# Side-chain chemistry at a minibinder interface with a bacterial plasmid stabilization system protein

The binding site on this bacterial plasmid stabilization system protein mixes two kinds of chemistry. Aromatic and aliphatic side chains, spread over helices and strands, lie among acidic and basic ones, and a binder that covers the first group can hardly avoid displacing water from the second. The problem is examined here through variants of a 90-residue minibinder. All structures and outcomes are model predictions, and none has been measured.

Target sequence: MKYTVHIILDAEKDLFEIYDYIKKAGSPQNAKTIFSEIETACRNLSFNPEKGHYPPELQRIDVYDYREIHVKVYRILYEIIRSDVFIHCILDGRRNISEILQRRNLR

Starting binder sequence: QSLTAKALERMKKIIAMADALDGKESPMKAKVTENYLEFIDKEEGTVEVRVPRKELEGLSKDEAYRRIAERVYEQNKDDHQKVLDKYNNR

Computed backbone of the complex, before any changes:
């Protein structure tokens, strides 16, 4: 079964912020590499997105609406709704997903 | 072109514009005109993004880069709204 992947604007901006941060840290080639790896991971969610795990901080509060996959230290948070995948956030793995969902009015 | 492909192509354009501003090899070139900073696709010759120079006055390079990215997002707000509408009708 193939899913249609959608990137929410907030997640698009997250990807830009990651690229910009790494570029400014003096590693523009690393920034391009991480962008390419995240792009590939997002596209691959069209195939078998159920393999992503539940974020531990959400499992603790019995929230199973979201799944995540990892690219290096980055977490890609997404939601599977019928045949659609909505990518909500792309963030540094140290950040708390519950806090970000609250700020963006996500459940 | 799918909404996902459009989103990823927008980020690739932002990267190309950043490279052009930094004087690096890029599929785009930056051109300063009387009223605009223009980013032109080298192969097609088309202006992909145009930013009024007044918006860039007094900005650091970092601030200018972010302003340019914001312009790209604003130019594509219909695509973003289509994604949001699809999500809201879930």
């Amino acid at each position: 079964m193939k899913y249609t992947v959608h990137i929410i604007l907030d997640a698009e901006k997250d990807l830009f912020e990651i690229y910009d941060y790494i570029k400014k840290a003096g590693s523009p080639q690393n920034a391009k590499t991480i962008f390419s790896e995240i792009e590939t991971a997002c596209r691959n969610l069209s195939f078998n997105p159920e393999k992503g795990h539940y974020p531990p901080e959400l499992q603790r509060i019995d929230v199973y609406d979201y799944r995540e996959i990892h690219v290096k230290v980055y977490r890609i948070l997404y939601e599977i709704i019928r045949s659609d995948v909505f990518i909500h956030c792309i963030l540094d793995g140290r950040r708390n997903i519950s806090e970000i969902l609250q700020r963006r009015n996500l459940r | 072109q799918s909404l996902t492909a459009k989103a990823l192509e927008r980020m690739k354009k932002i990267i190309a514009m950043a490279d052009a501003l930094d004087g690096k090899e890029s599929p785009m070139k930056a051109k300063v005109t009387e009223n605009y900073l223009e980013f032109i696709d080298k192969e097609e010759g088309t202006v992909e993004v145009r930013v009024p120079r007044k918006e860039l006055e007094g900005l650091s390079k970092d601030e200018a880069y972010r302003r340019i990215a914001e312009r790209v997002y604003e130019q594509n707000k219909d695509d973003h709204q289509k994604v949001l509408d699809k999500y809201n009708n879930r």

In the starting design, the binder's first helix runs from target V5 and I7 across F35 and Y19. Its second helix passes over target F16 and reaches the strands bearing I81 and F86. Each step makes a substitution in the running best, which is initially this design.

Step 1. Y73E is predicted to underperform the running best. In the second helix, binder Y73 rests against target L9 and K13. Glutamate keeps the L9 contact and forms a salt bridge with K13, but binder R66 loses its bridge to target D20. The new ion pair apparently does not repay that loss and the removal of a large, uncharged side chain. Tyrosine stays.

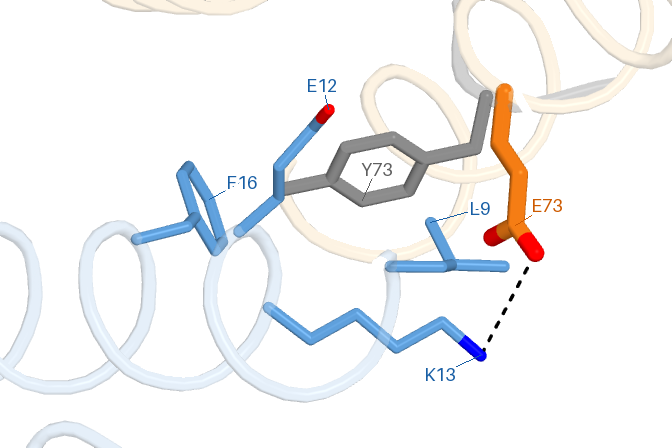
Y73E beside target L9, E12, K13 and F16, with the old side chain in gray, the new one in orange and target residues in blue. Only one of the repeated predictions is pictured each time, with dashes for its possible hydrogen bonds; the text counts only contacts that most of the models share.

Step 2. For Y87V, the computed verdict is far worse. Near the end of the second helix, binder Y87 hydrogen-bonds to target E79 and lies against E79, I81, F86 and H88. Valine reaches only F86, and is probably too short to cover this strand surface. A new contact between binder L8 and target F35 does not compensate, and the substitution is dropped.

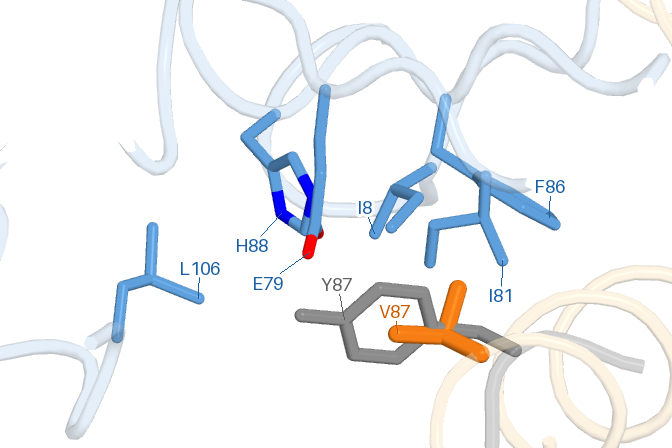
Y87V among target E79, I81, F86 and H88.

Step 3. The R66E form of the binder is expected to grip the target far less tightly. From the second helix, binder R66 makes salt bridges with target E17 and D20, whereas glutamate finds no stable partner and is presumably repelled by these carboxylates. Binder A69 and V83 also lose their contacts with target F16 and I8, respectively. Arginine is retained.

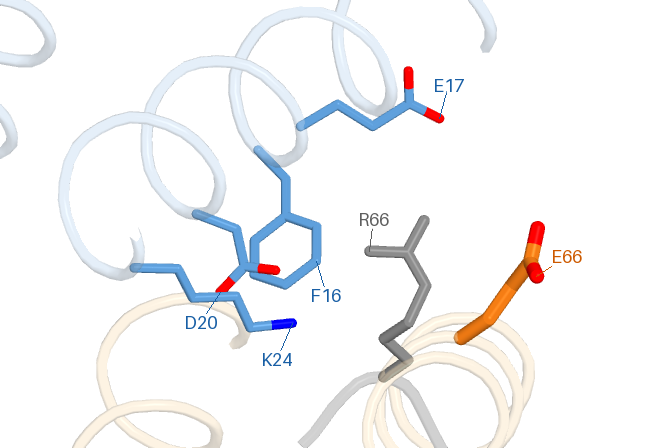
R66E with target F16, E17, D20 and K24.

Step 4. In the prediction, D19H renders the binder much less sticky toward the target. Binder D19, in the first helix, pairs with target K32, and a largely neutral histidine would offer that lysine no equivalent charge. The model cannot place this variant reliably, however, so the explanation is tentative. Aspartate remains.

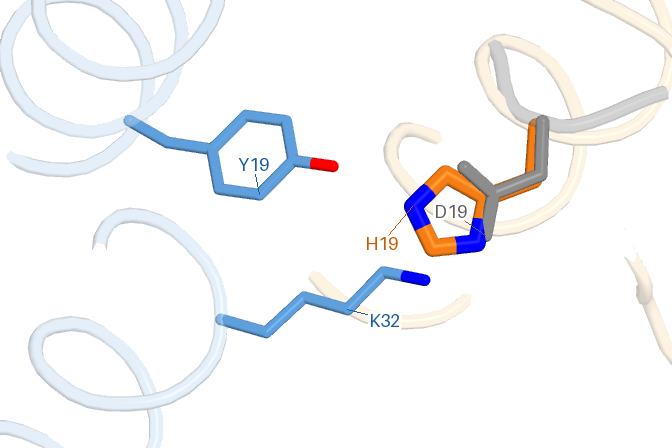
D19H laid onto the earlier design's pose, near target Y19 and K32.

Step 5. According to the model, T4L likely enhances binding. Early in the first helix, binder T4 touches target V5 and I7 and hydrogen-bonds to the V5 backbone. Leucine gives up that bond, keeps both packing contacts and extends to target R43. Its larger nonpolar surface seems to be worth the exchange, even though binder A7 and L8 no longer meet target I7. A close approach between two acids, binder D62 and target D20, also disappears. T4L is carried forward.

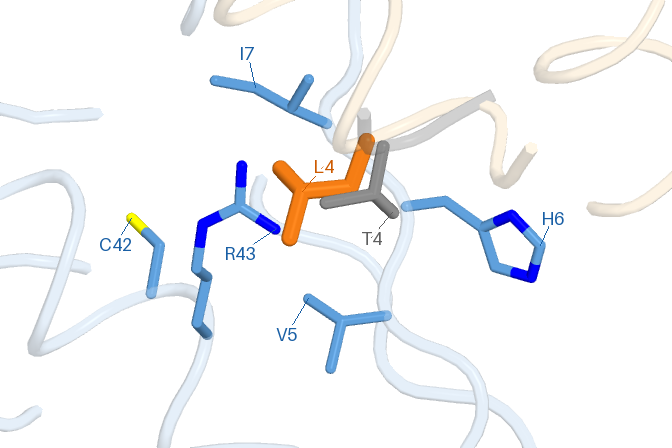
T4L alongside target V5, I7, C42 and R43.

Step 6. Set against the running best, L3N is predicted to outperform it. Binder L3, at the start of the first helix, only grazes target H6. Asparagine settles against H6 and hydrogen-bonds to the backbone of target I7, which may fix this end of the helix in place. Binder L4, L8 and I15 gain contacts with target C42, F35 and K32, respectively, while binder D62 loses its bridge to target K24 and binder Y73 leaves target L9. The running best becomes L3N/T4L.

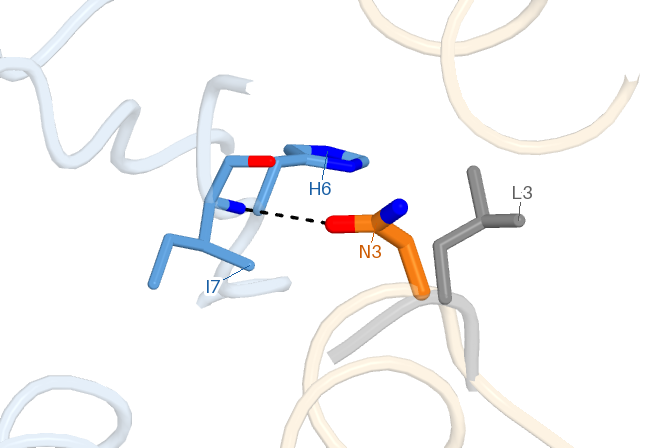
L3N next to target H6 and I7.

Step 7. The model's call on I14L is better. Both isomers contact target F16 from the first helix, so the difference probably lies in shape, since leucine branches farther from the backbone and is better suited to a helix. Binder A18 now meets target K23, and binder Y65 gains packing against target F16 and Y19, although the salt bridge from binder D22 to target K23 is lost. The running best is now L3N/T4L/I14L.

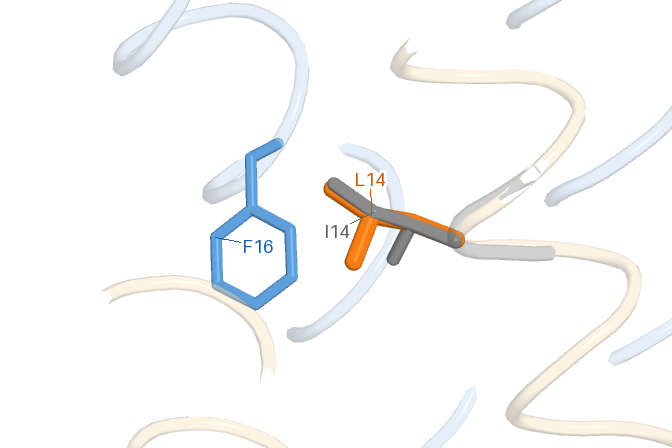
I14L beside target F16.

Step 8. The K86L form is expected to hold the target about as tightly as the running best. Late in the second helix, binder K86 lies against target H6 and F86 and pairs with target D84. Leucine preserves the packing without the salt bridge, which suggests that the hydrocarbon part of the lysine does the useful work. The substitution is not adopted.

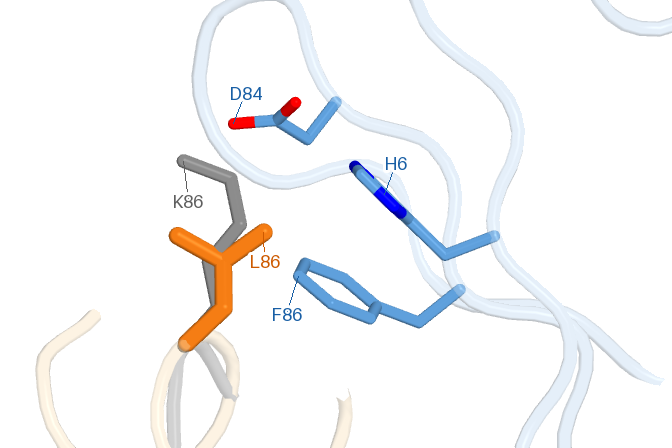
K86L with target H6, D84 and F86.

Step 9. As modelled, A5E leaves the binder about as sticky as before. Binder A5, in the first helix, scarcely reaches target R43. Glutamate forms a salt bridge with it, and binder N3 gains a hydrogen bond to target H6. These polar interactions may do little more than replace those made with water. Alanine stays.

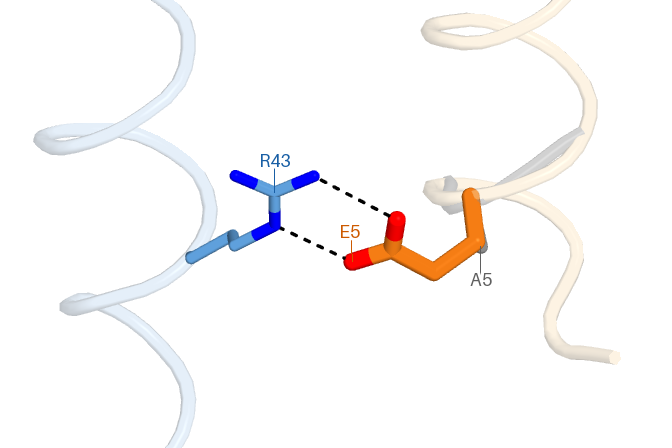
A5E near target R43.

Step 10. By the model's account, Y65M likely has little effect on binding. Binder Y65, in the second helix, spans target F16, Y19 and K23, of which methionine keeps only F16. Binder A18 and R66 lose packing as well, while binder D22 regains its bridge to target K23 and binder Y73 returns to target L9. The gains and losses may roughly cancel, and tyrosine is kept.

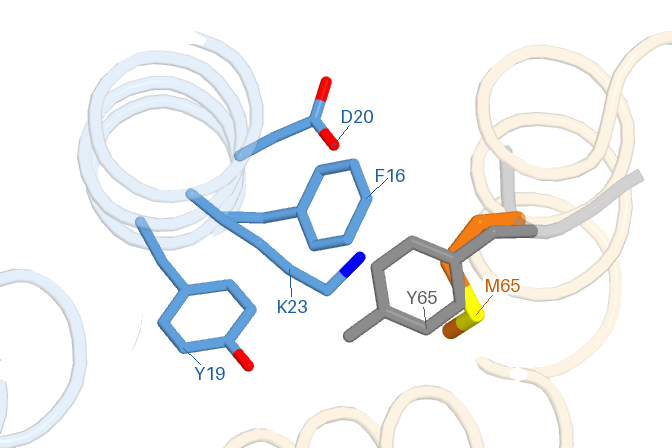
Y65M among target F16, Y19, D20 and K23.

Step 11. L8F is predicted to roughly match the running best. From the first helix, binder L8 contacts target F35, E39 and R43. Phenylalanine retains these and adds target L15 and C42, and binder R90 gains a backbone hydrogen bond with target R82. There appears to be room for a ring, but the added contacts bring no evident benefit, so leucine remains.

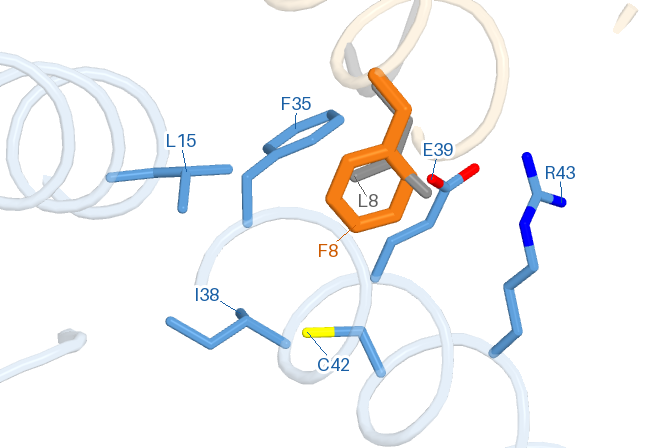
L8F with target L15, F35, E39, C42 and R43.

Step 12. For L14V, the prediction is far worse. Valine still touches target F16, but binder A18 parts from target K23, binder Y65 parts from target F16 and Y19, and binder D22 again pairs with target K23. This reverses the rearrangement of step 7. Valine and isoleucine both branch at the β-carbon and both fare worse than leucine, suggesting that leucine's shape supports the neighbouring packing. Leucine is retained.

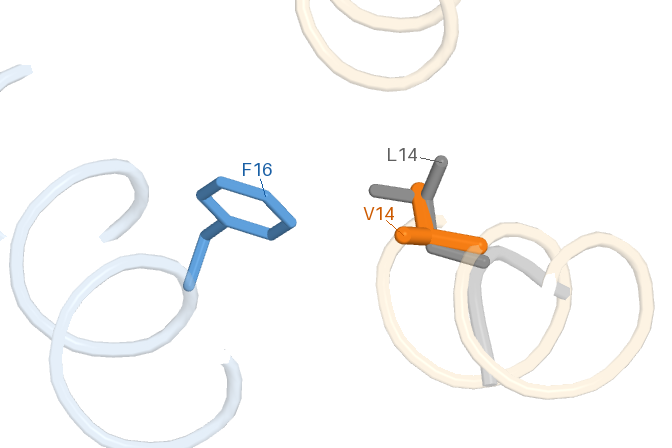
L14V beside target F16.

Step 13. The L8T form is computed to grip the target much less tightly. Threonine touches and hydrogen-bonds to target E39 but lacks leucine's contacts with target F35 and R43. Binder K12 loses its salt bridge to target E39, and binder I15 its contact with target K32. Since phenylalanine is tolerated here, the position seems to need a sizeable hydrophobic side chain. The running best is unchanged.

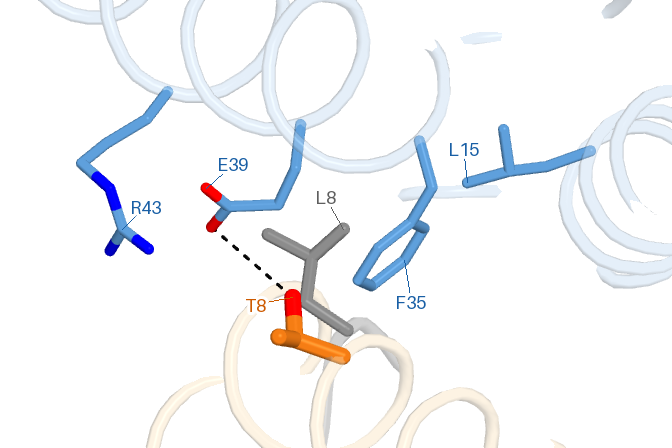
L8T with target L15, F35, E39 and R43.

Step 14. A69W makes the modelled binder less sticky toward the target. Binder A69, in the second helix, sits against target F16. Tryptophan keeps that contact and reaches target K13, but binder R66 loses its packing with target F16 and binder A18 with target K23. Despite some gains elsewhere, the bulky indole probably disturbs a fit that a methyl group permits. Alanine is kept.

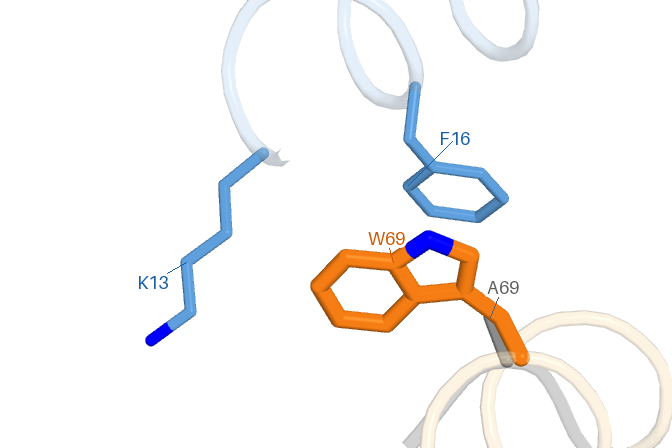
A69W next to target K13 and F16.

Step 15. The model indicates that R90E likely leaves binding much as it is. The binder's terminal residue, R90, touches target I81. Glutamate adds contact with target F86, which binder K86 relinquishes, and brings its negative charge close to target D84. The chain end may be mobile enough to accommodate either charge. The substitution is not carried forward.

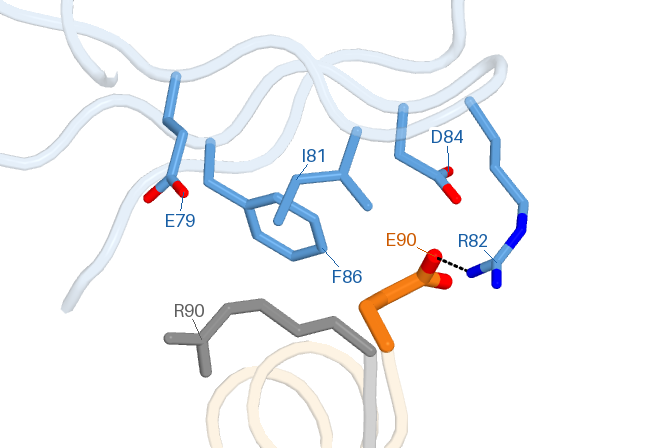
R90E near target I81, R82, D84 and F86.

Step 16. In predicted standing, Y73M is about level with the running best. Binder Y73 now lies against target E12 and K13, and methionine contacts both along with target F16. Binder E74 gains a bridge to target K13, and binder V83 meets target F86. Taken with step 1, this suggests that a large, uncharged side chain suffices whether or not it is aromatic. Tyrosine stays.

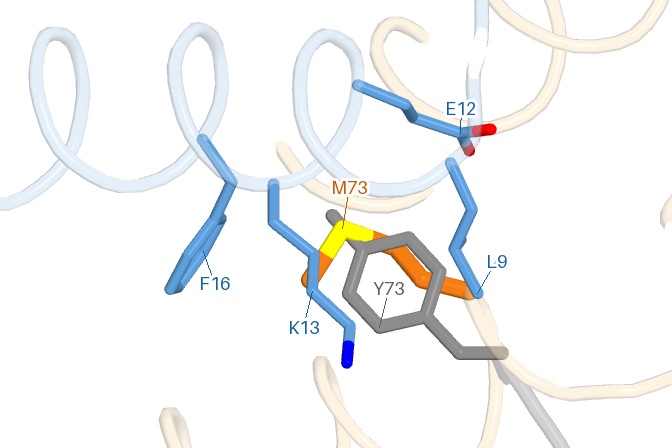
Y73M with target L9, E12, K13 and F16.

Step 17. The computed call on K24M is far worse. Binder K24, in a loop, only brushes target P28. Methionine packs against target K23 and P28, and binder D19 gains polar contacts with target Y19 and K23. However, binder L8 loses target F35, and binder M11 exchanges target F16 and Y19 for E12. Engaging the loop may draw the first helix away from the aromatic patch. Lysine is retained.

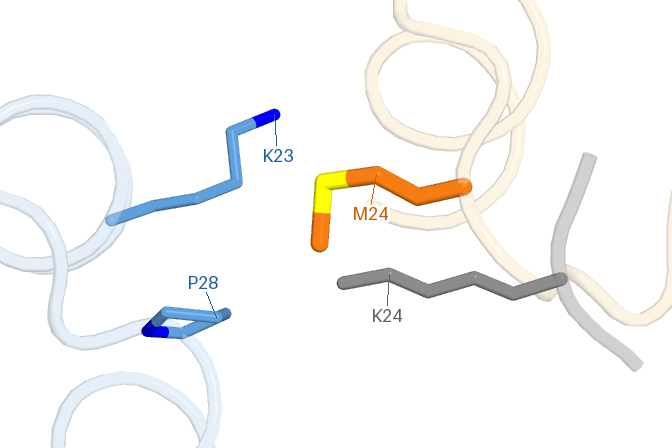
Binder K24M beside target K23 and P28.

Step 18. The Y87F form is predicted to grip the target about as tightly as the running best. Removing the hydroxyl ends the hydrogen bond and packing with target E79, while the ring still covers target I81, F86 and H88. Together with the large penalty for valine in step 2, this points to the ring as the important feature. Tyrosine remains.

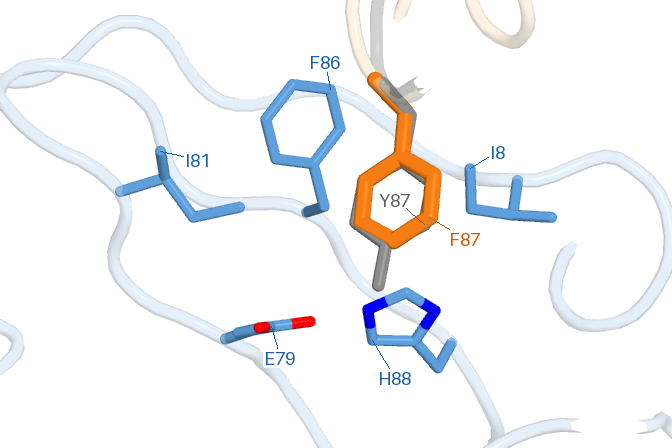
Y87F among target E79, I81, F86 and H88.

Step 19. M11Y is expected to render the binder far less sticky. In the middle of the first helix, binder M11 nestles among target L15, F16, Y19 and F35. Tyrosine touches the same residues, so these contacts alone do not explain the result. Binder I15 and A18 do lose target K32 and K23, respectively, as peripheral salt bridges return, hinting that a rigid ring with a polar tip fits less well than flexible methionine. The substitution is dropped.

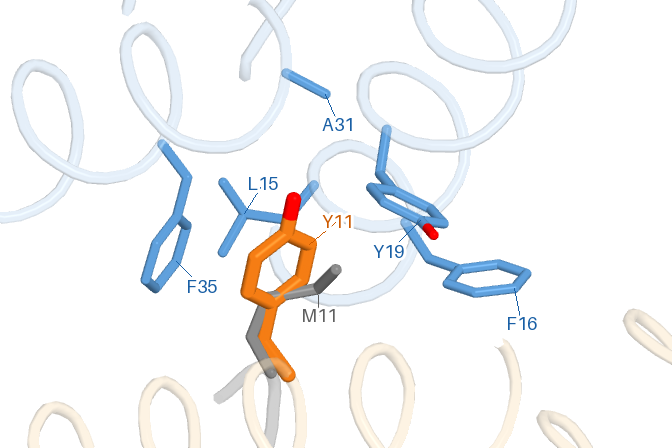
M11Y with target L15, F16, Y19 and F35.

The best design overall is L3N/T4L/I14L, which is predicted to be far better than the starting design and has a confidently modelled interface.

Final binder sequence: QSNLAKALERMKKLIAMADALDGKESPMKAKVTENYLEFIDKEEGTVEVRVPRKELEGLSKDEAYRRIAERVYEQNKDDHQKVLDKYNNR

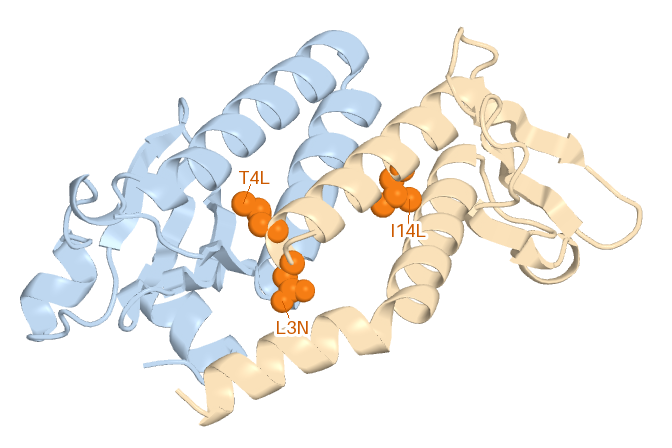
The whole final complex, with the target in pale blue, the binder in pale orange and the side chains that differ from the start as orange spheres.

The predictions favor a binder that fits closely over the patch formed by target L15, F16, Y19 and F35. On the binder, this means methionine at 11, leucine at 14, a large hydrophobe such as leucine or phenylalanine at 8, and a small residue at 69. Toward the target's strands, they favor asparagine at binder position 3, which can hydrogen-bond to the target backbone, leucine at 4 and an aromatic ring at 87. The charges most clearly worth preserving are binder R66, opposite target E17 and D20, and, with less structural certainty, binder D19, opposite target K32. Binder position 73 accepts tyrosine or methionine, and positions 5, 65, 86 and 90 each tolerate the one alternative tried.

The predictions disfavor small β-branched residues at binder positions 8, 14 and 87, bulky rings at 11 and 69, glutamate at 66 and 73, histidine at 19 and methionine at 24. An added salt bridge or contact does not by itself raise predicted affinity, and it should be weighed against any packing lost around the target's aromatic patch.